# Designing a minibinder against a bacterial (R)-specific enoyl-CoA hydratase

How can a small protein grip a surface where charged and oily groups sit side by side? This site on a bacterial (R)-specific enoyl-CoA hydratase centres on a strand that mixes glutamates and a lysine with leucines, near a tyrosine on a helix. A binder must compete with water for the polar groups while fitting against the nonpolar ones.

Target sequence: MLLGKKRKLGRKLTEIQVGEKLELTEKIEDKDLLLYLGLTNDANPLYIQHDYASQTPFKKPIVPSIMLTGIITSAVSKYLPGPGSHIISQDIAFPKPVYHYATIQFLFEVAEVNDEDHSIVMNILGTDDNQQTVIKGSITVCPPHRLEPMESSALENF

Starting binder, 83 residues: SNLDVDAAVARAVASLAASKGVVYILVFPYDDYNDLVIIIKEDGEITLEADGKEMTFTLDLDDGEFPKKLKKQLEKFLKEVAQ

The two are predicted to dock like this:
Amino acid sequence: MLLGKKRKLGRKLTEIQVGEKLELTEKIEDKDLLLYLGLTNDANPLYIQHDYASQTPFKKPIVPSIMLTGIITSAVSKYLPGPGSHIISQDIAFPKPVYHYATIQFLFEVAEVNDEDHSIVMNILGTDDNQQTVIKGSITVCPPHRLEPMESSALENF
Amino acid sequence: SNLDVDAAVARAVASLAASKGVVYILVFPYDDYNDLVIIIKEDGEITLEADGKEMTFTLDLDDGEFPKKLKKQLEKFLKEVAQ
Repeated sequence: MLLGKKRKLGRKLTEIQVGEKLELTEKIEDKDLLLYLGLTNDANPLYIQHDYASQTPFKKPIVPSIMLTGIITSAVSKYLPGPGSHIISQDIAFPKPVYHYATIQFLFEVAEVNDEDHSIVMNILGTDDNQQTVIKGSITVCPPHRLEPMESSALENF
Repeated sequence: SNLDVDAAVARAVASLAASKGVVYILVFPYDDYNDLVIIIKEDGEITLEADGKEMTFTLDLDDGEFPKKLKKQLEKFLKEVAQ
């Protein structure tokens, strides 16, 4: 037992400034599609059936937009603000389809820090290897309220 | 490890050239379960995180030798992570 070991939380509101950036690159692999289907029961033929997709303007199966959103929400939970964050709202568009094995560069930029609401707004941009915008929008996030437990909380560990 | 160290350093340099004076968080794949996170603060304090380990050091962000110095620290850190 790690007595006094604190759980690492993300950045509190006062540690976040307008203009802060988070940048990550993800290669979209088809193994994650199987997990998506199992979680959501979303068996849309546009996502899974080559015969159907090949006859559409998309020409082959596309990555479900919710999988891309999952990368966004995961990044919020991990990095900016980080653990303990709550996503209040998101407004995200998917202007162009994303195909499996594409590499997507995500850029998050803090656009607002709102003390009264205990929230931040980040702009999000996702671009592919052809420099086309495939993700665009914003997310409103509540940063963690508590950064570390008090050292006297040993009585609470009984 | 799937990490391309030279590419990560080049990305950090490019990002700093585009935006100075703010905290920059860069995330790269490291292996199937872990990412490498590079956190660059405006004062030149840099934290590397991977696989539950971290290393913090300070570099001069305006130093012409910054890419080489960052690469050296990153390689040192990755050797420690691989242990």

All structures and binding outcomes here are computer predictions, not measurements.

At the start, Val23, Ile25 and Val27 in the binder's first strand form backbone hydrogen bonds with target Lys21 and Glu23. The binder's first helix also reaches target Glu23, and its second strand meets target Tyr79. Each round makes substitutions in the parent, meaning the best binder so far, and is judged against it. Residues belong to the binder unless marked as the target's.

## Round 1

Do isoleucine in place of Ala12 and alanine in place of Asp51 damage the interface?

Result: No, they are predicted to benefit binding, and both are carried forward. Neither position 12 in the first helix nor position 51 in a loop holds a lasting contact with the target, before or after. Elsewhere, Glu54 loses its salt bridge to target Lys8. The contacts do not explain the gain.

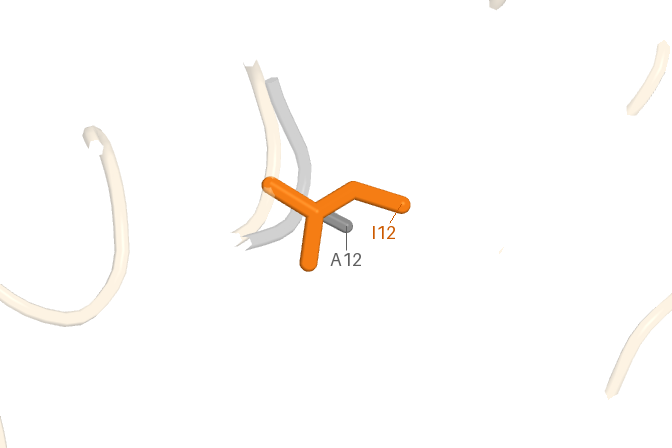
Isoleucine in place of Ala12, with the old side chain gray and the new one orange; target residues, blue in close-ups, are too distant to appear here. Here and below, any dashes link polar atoms that lie close in one sampled model; a bond that most other predictions lack is treated as absent in the text.

## Round 2

Is binding preserved with lysine in place of Ile25?

Result: No, predicted binding is greatly reduced, and the parent stays. Ile25, in the first strand, nestles against target Leu22 and Leu80. Lysine keeps the strand pairing and reaches target Tyr79, hydrogen bonding to its backbone, but loses target Leu80. A charged group is probably a poor match for this oily patch.

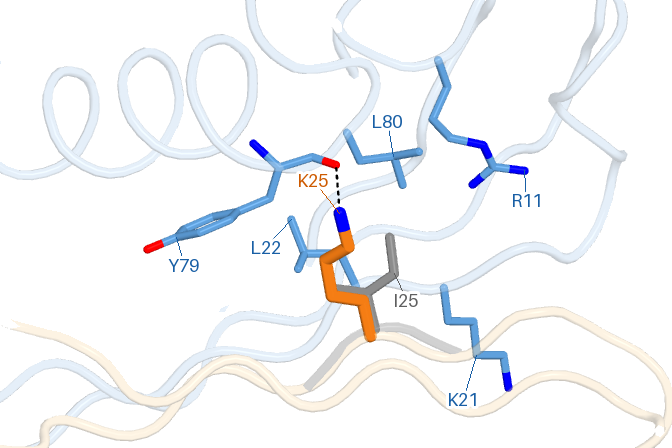
Lysine in place of Ile25, near target Leu22, Tyr79 and Leu80.

## Round 3

Which way does affinity shift with asparagine in place of Ser15 and glutamate in place of Val22?

Result: Downward; predicted affinity drops steeply, so neither is kept. In the helix, Asn15 hydrogen bonds to target Glu23 as serine does. In the loop, Glu22 stays against target Gly19 and adds a salt bridge to target Lys21, while Leu26 loses touch with target Glu23. A new salt bridge evidently does not guarantee a better design.

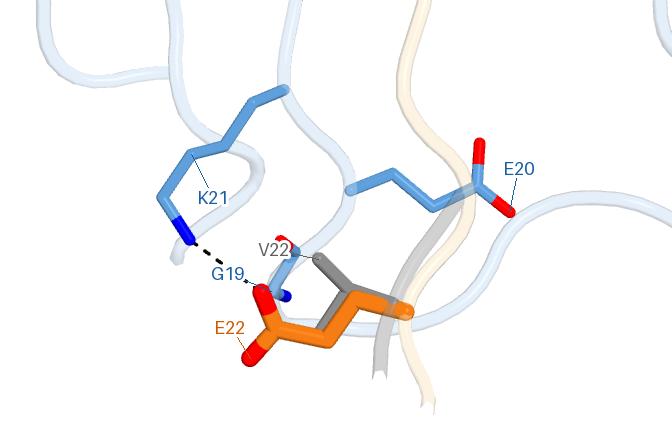
Glutamate in place of Val22, beside target Gly19, Glu20 and Lys21.

## Round 4

Do arginine in place of Ser15 and glutamine in place of Val22 improve binding?

Result: No, they make predicted binding worse, and the parent stands. Arg15 turns the hydrogen bond with target Glu23 into a salt bridge, Gln22 adds a hydrogen bond to target Lys21, and Glu54 regains target Lys8. However, Ser19 no longer rests against target Lys21, nor Leu26 against target Glu23. The polar gains may not repay the lost packing.

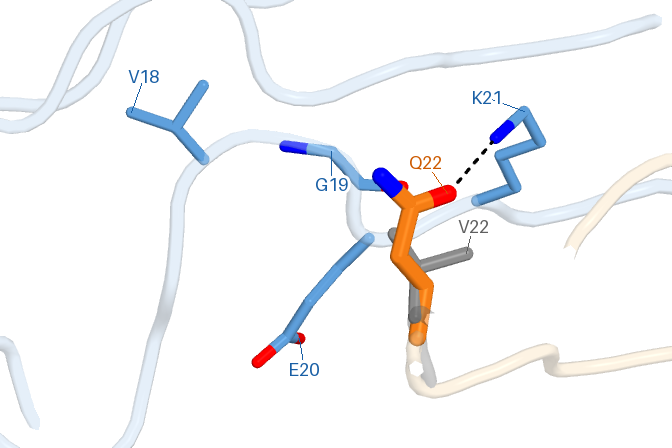
Glutamine in place of Val22, alongside target Val18 through Lys21.

## Round 5

Is the interface harmed by glutamine in place of Asp35 and phenylalanine in place of Val37?

Result: Yes, binding is expected to suffer severely, and both are dropped. In the parent's second strand, Asp35 hydrogen bonds to target Tyr79 and Val37 leans on it. The variant cannot be placed reliably on the target, so its contacts are unknown. Crowding by phenylalanine and loss of the aspartate's bond are both possible causes.

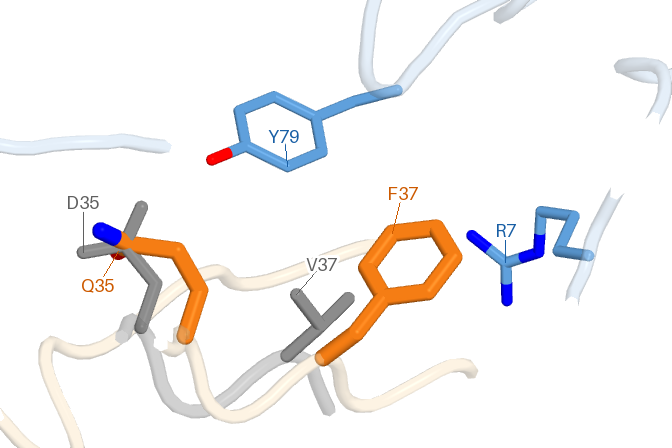
Glutamine in place of Asp35 and phenylalanine in place of Val37, with target Arg7 and Tyr79.

## Round 6

Is binding preserved with alanine in place of Ser15 and leucine in place of Val27?

Result: No, computed binding is sharply reduced, and the parent remains. Ser15 and the backbone of Val27 both hydrogen bond to target Glu23, while the valine side chain meets target Tyr79. The variant has no dependable bound structure. Alanine lacks serine's hydroxyl and leucine is bulkier than valine, but this round cannot separate their effects.

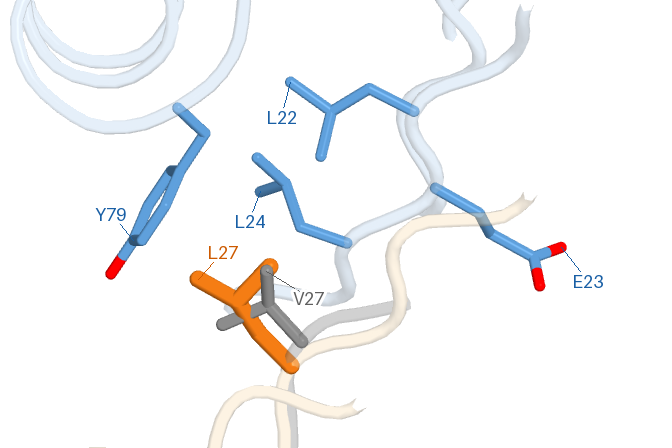
Leucine in place of Val27, with target Leu22, Glu23, Leu24 and Tyr79.

## Round 7

In which direction do threonine in place of Val22 and histidine in place of Val27 move affinity?

Result: Downward; modelled affinity falls a long way, and neither is retained. The parent's valines touch target Gly19 and Tyr79, respectively, but how the variant sits is uncertain. Threonine roughly keeps valine's shape, whereas histidine brings a larger, polar ring into the paired strand. That makes histidine a plausible but unproven cause.

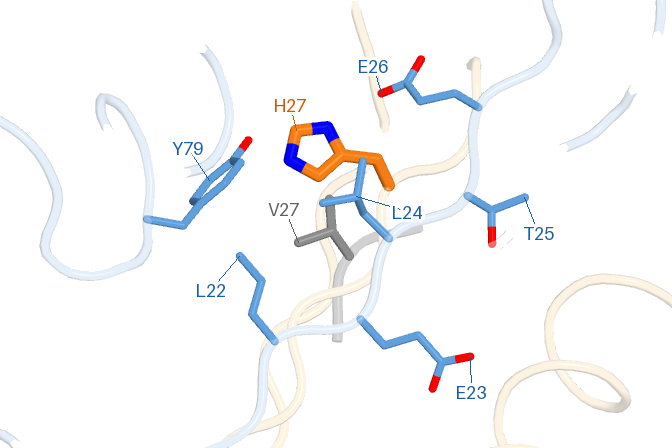
Histidine in place of Val27, near target Leu22 through Glu26 and Tyr79.

## Round 8

Does binding improve with lysine in place of Arg11 and phenylalanine in place of Asp35?

Result: No, it is predicted to worsen, so the parent is unchanged. In the helix, Lys11 keeps the salt bridge to target Glu23 but lacks arginine's hydrogen bond to target Gln105. Phe35 gives up the hydrogen bond to target Tyr79 and only grazes it and target Glu26. Val22 and Val23 gain contact with target Gln17 and Arg11, respectively, while Leu26 leaves target Glu23. The missing hydrogen bonds may account for the decline.

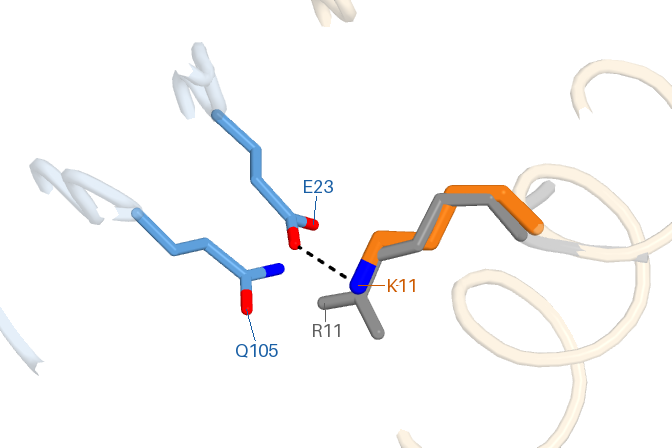
Lysine in place of binder Arg11, with target Glu23 and Gln105.

## Round 9

Does methionine in place of Val27 damage the interface?

Result: Yes, predicted binding suffers greatly, and valine stays. Val27 pairs with the backbone of target Glu23 and touches target Tyr79; with methionine, no trustworthy arrangement emerges. This lone substitution suggests that position 27 also contributes to the losses in rounds 6 and 7. Compact, strand-favoring valine probably fits where the longer side chains do not.

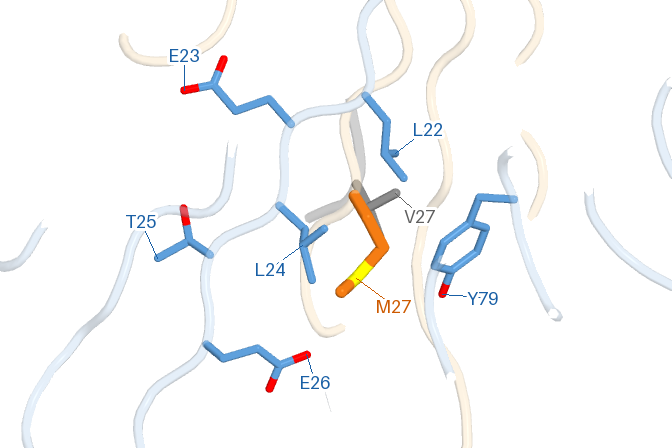
Methionine in place of Val27, beside target Leu22 through Glu26 and Tyr79.

## Round 10

Is binding preserved in the variant with valine in place of Ile25?

Result: No, it is predicted to be far weaker, and isoleucine stays. Valine keeps the backbone hydrogen bonds and the contact with target Leu22 but, one carbon smaller, misses target Leu80. Lysine loses the same contact in round 2, suggesting that nonpolar reach to this leucine matters even when strand pairing is intact.

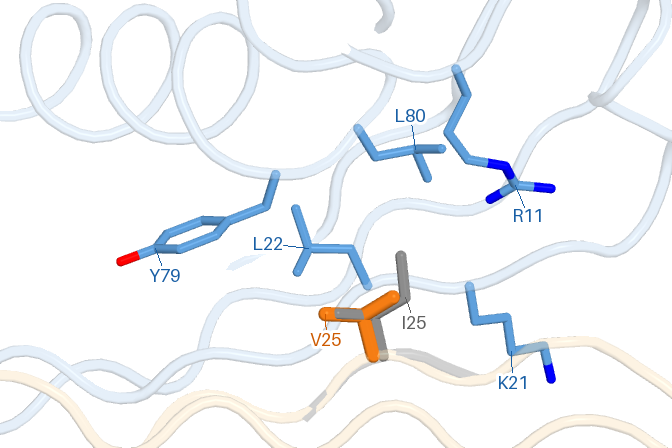
Valine in place of Ile25, with target Leu22, Tyr79 and Leu80.

## Round 11

Which way does affinity move with alanine in place of Gly21 and proline in place of Val22?

Result: Upward; predicted affinity rises, and this variant becomes the parent. Gly21 has no persistent contact, whereas Ala21 lies against target Lys21. Pro22 keeps valine's contact with target Gly19 and adds target Gln17 and Glu20. The gain comes although Ser19 loses packing with target Lys21 and Tyr24 loses a hydrogen bond to target Glu23. Both substitutions restrict backbone motion, so a stiffer, closer-fitting loop may be responsible.

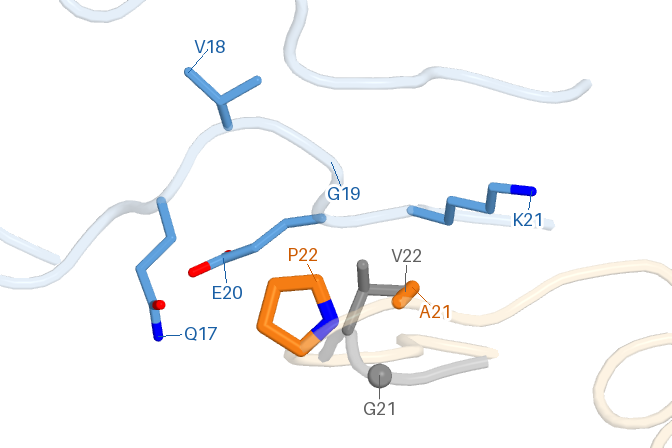
Alanine in place of Gly21 and proline in place of Val22, along target Gln17 through Lys21.

## Round 12

Do aspartate in place of Ser15 and phenylalanine in place of Leu26 improve binding?

Result: No, the predicted effect is roughly neutral, and neither is adopted. Asp15 exchanges serine's hydrogen bond for a negative charge close to the similarly charged target Glu23. In the first strand, Phe26 rests on that glutamate just as leucine does. Water may soften the repulsion, or the substitutions may offset each other.

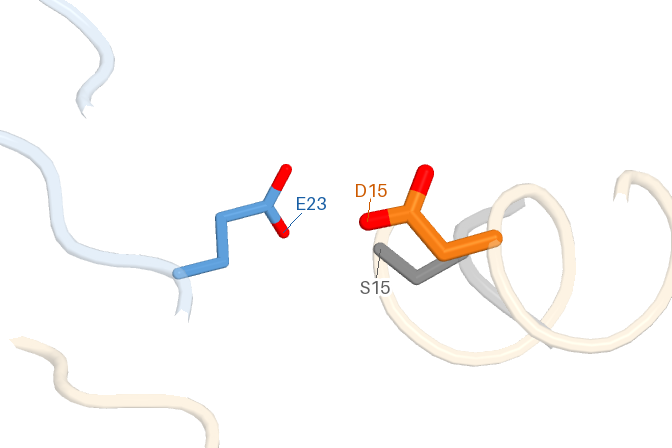
Aspartate in place of Ser15, next to target Glu23.

## Round 13

Does proline in place of Glu54 harm the interface?

Result: No, binding is expected to hold about level, and the parent stays. Neither residue at this fourth-strand position makes steady contact with the target, although Tyr24 regains its hydrogen bond to target Glu23. Proline often disrupts strands, so its tolerance suggests that the interface depends little on this position.

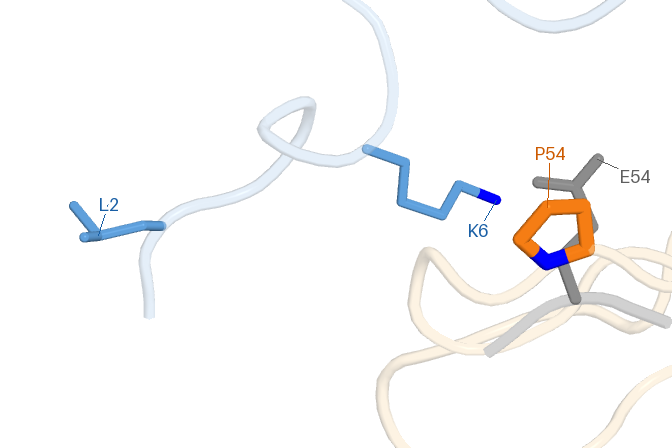
Proline in place of Glu54, with target Leu2 and Lys6.

## Round 14

Is binding preserved with phenylalanine in place of Glu54?

Result: Yes, predicted binding is essentially preserved, but the substitution is not kept. Unlike glutamate, Phe54 settles against target Gly4 and forms a backbone hydrogen bond with it. These contacts lie near the start of the target chain, where flexibility may limit their value.

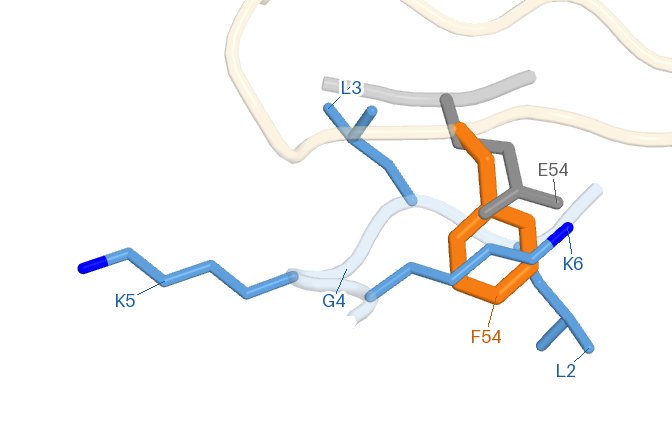
Phenylalanine in place of Glu54, beside target Leu2 through Lys6.

## Round 15

In which direction does threonine in place of Tyr24 shift affinity?

Result: Upward; computed affinity rises, and Thr24 joins the parent. Both residues touch target Lys21 from the first strand. With threonine, Ser15 and Ser19 gain hydrogen bonds to that lysine, while Val27 loses contact with target Leu24. The smaller, strand-favoring side chain may make room for the helix and loop to engage the lysine.

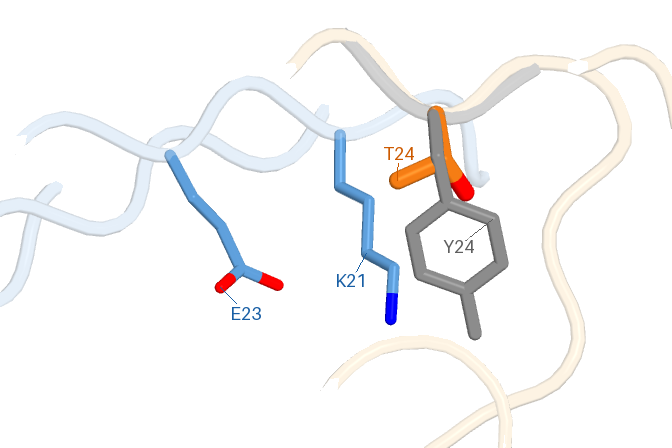
Threonine in place of Tyr24, with target Lys21 and Glu23.

## Round 16

Does binding improve with asparagine in place of Val23 and tyrosine in place of Thr24?

Result: No, modelled binding gets worse, and both are set aside. Asn23 keeps valine's contact with target Glu20 and its backbone bond to target Lys21. Tyr24 hydrogen bonds to target Glu23 and Val27 recovers target Leu24, but the serine hydrogen bonds gained in round 15 disappear. Undoing that round could explain the decline, leaving asparagine's own effect unclear.

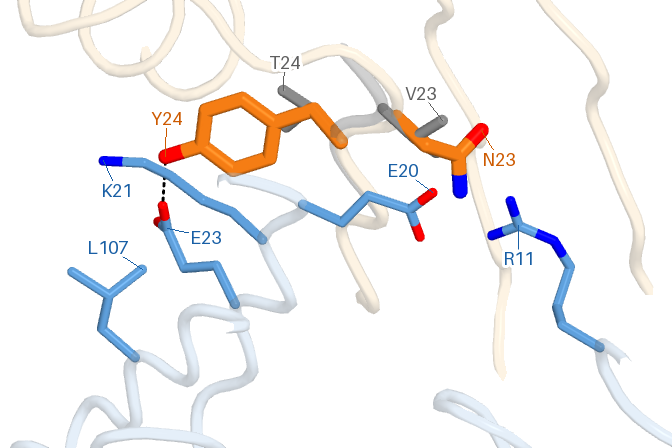
Asparagine in place of Val23 and tyrosine in place of Thr24, near target Glu20, Lys21 and Glu23.

## Round 17

Do leucine in place of Val23 and phenylalanine in place of Leu26 damage the interface?

Result: No, predicted binding holds about steady, and the parent is retained. Leu23 maintains the contacts with target Glu20 and Lys21, and Phe26 the contact with target Glu23. The serine hydrogen bonds from round 15 vanish again, this time without clear cost, so they may not be the whole reason for threonine's advantage.

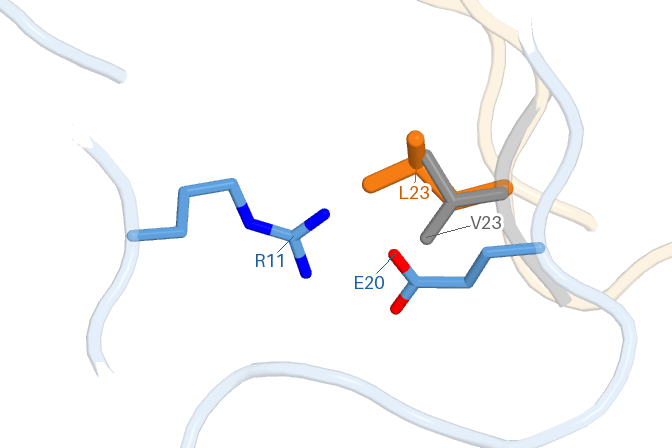
Leucine in place of Val23, with target Arg11 and Glu20.

## The final design

The best design comes from round 15 and is predicted to bind far better than the start. It carries Ile12 and Ala51 from round 1, Ala21 and Pro22 from round 11, and Thr24.

Final sequence: SNLDVDAAVARIVASLAASKAPVTILVFPYDDYNDLVIIIKEDGEITLEAAGKEMTFTLDLDDGEFPKKLKKQLEKFLKEVAQ

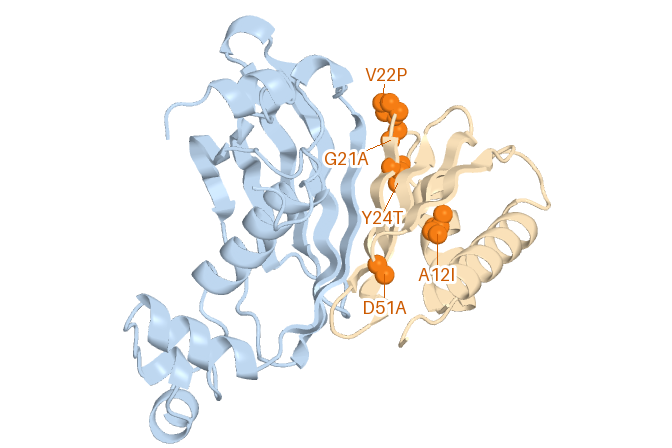
The whole final complex, with the target pale blue, the binder pale orange and side chains that differ from the start as orange spheres.

## What this target wants

The predictions favor a binder strand that pairs with the backbone of target Lys21 and Glu23 through positions 23, 25 and 27, with closely sized nonpolar side chains at the latter two. Isoleucine at 25 reaches both target Leu22 and Leu80, and valine at 27 fits against target Tyr79. Shortening or charging position 25 and enlarging position 27 are strongly disfavored.

Around this core, the predictions favor alanine and proline together at 21 and 22, and threonine over tyrosine at 24, with Ser15 and Ser19 hydrogen bonding to target Lys21. Asp35 and Val37 are best left against target Tyr79. Every variant with a polar residue at 22 fares worse, though each carries a second substitution. Position 54 is tolerant, and 26 appears to accept a larger nonpolar side chain. Overall, the predictions favor preserving a close fit over adding salt bridges at its expense.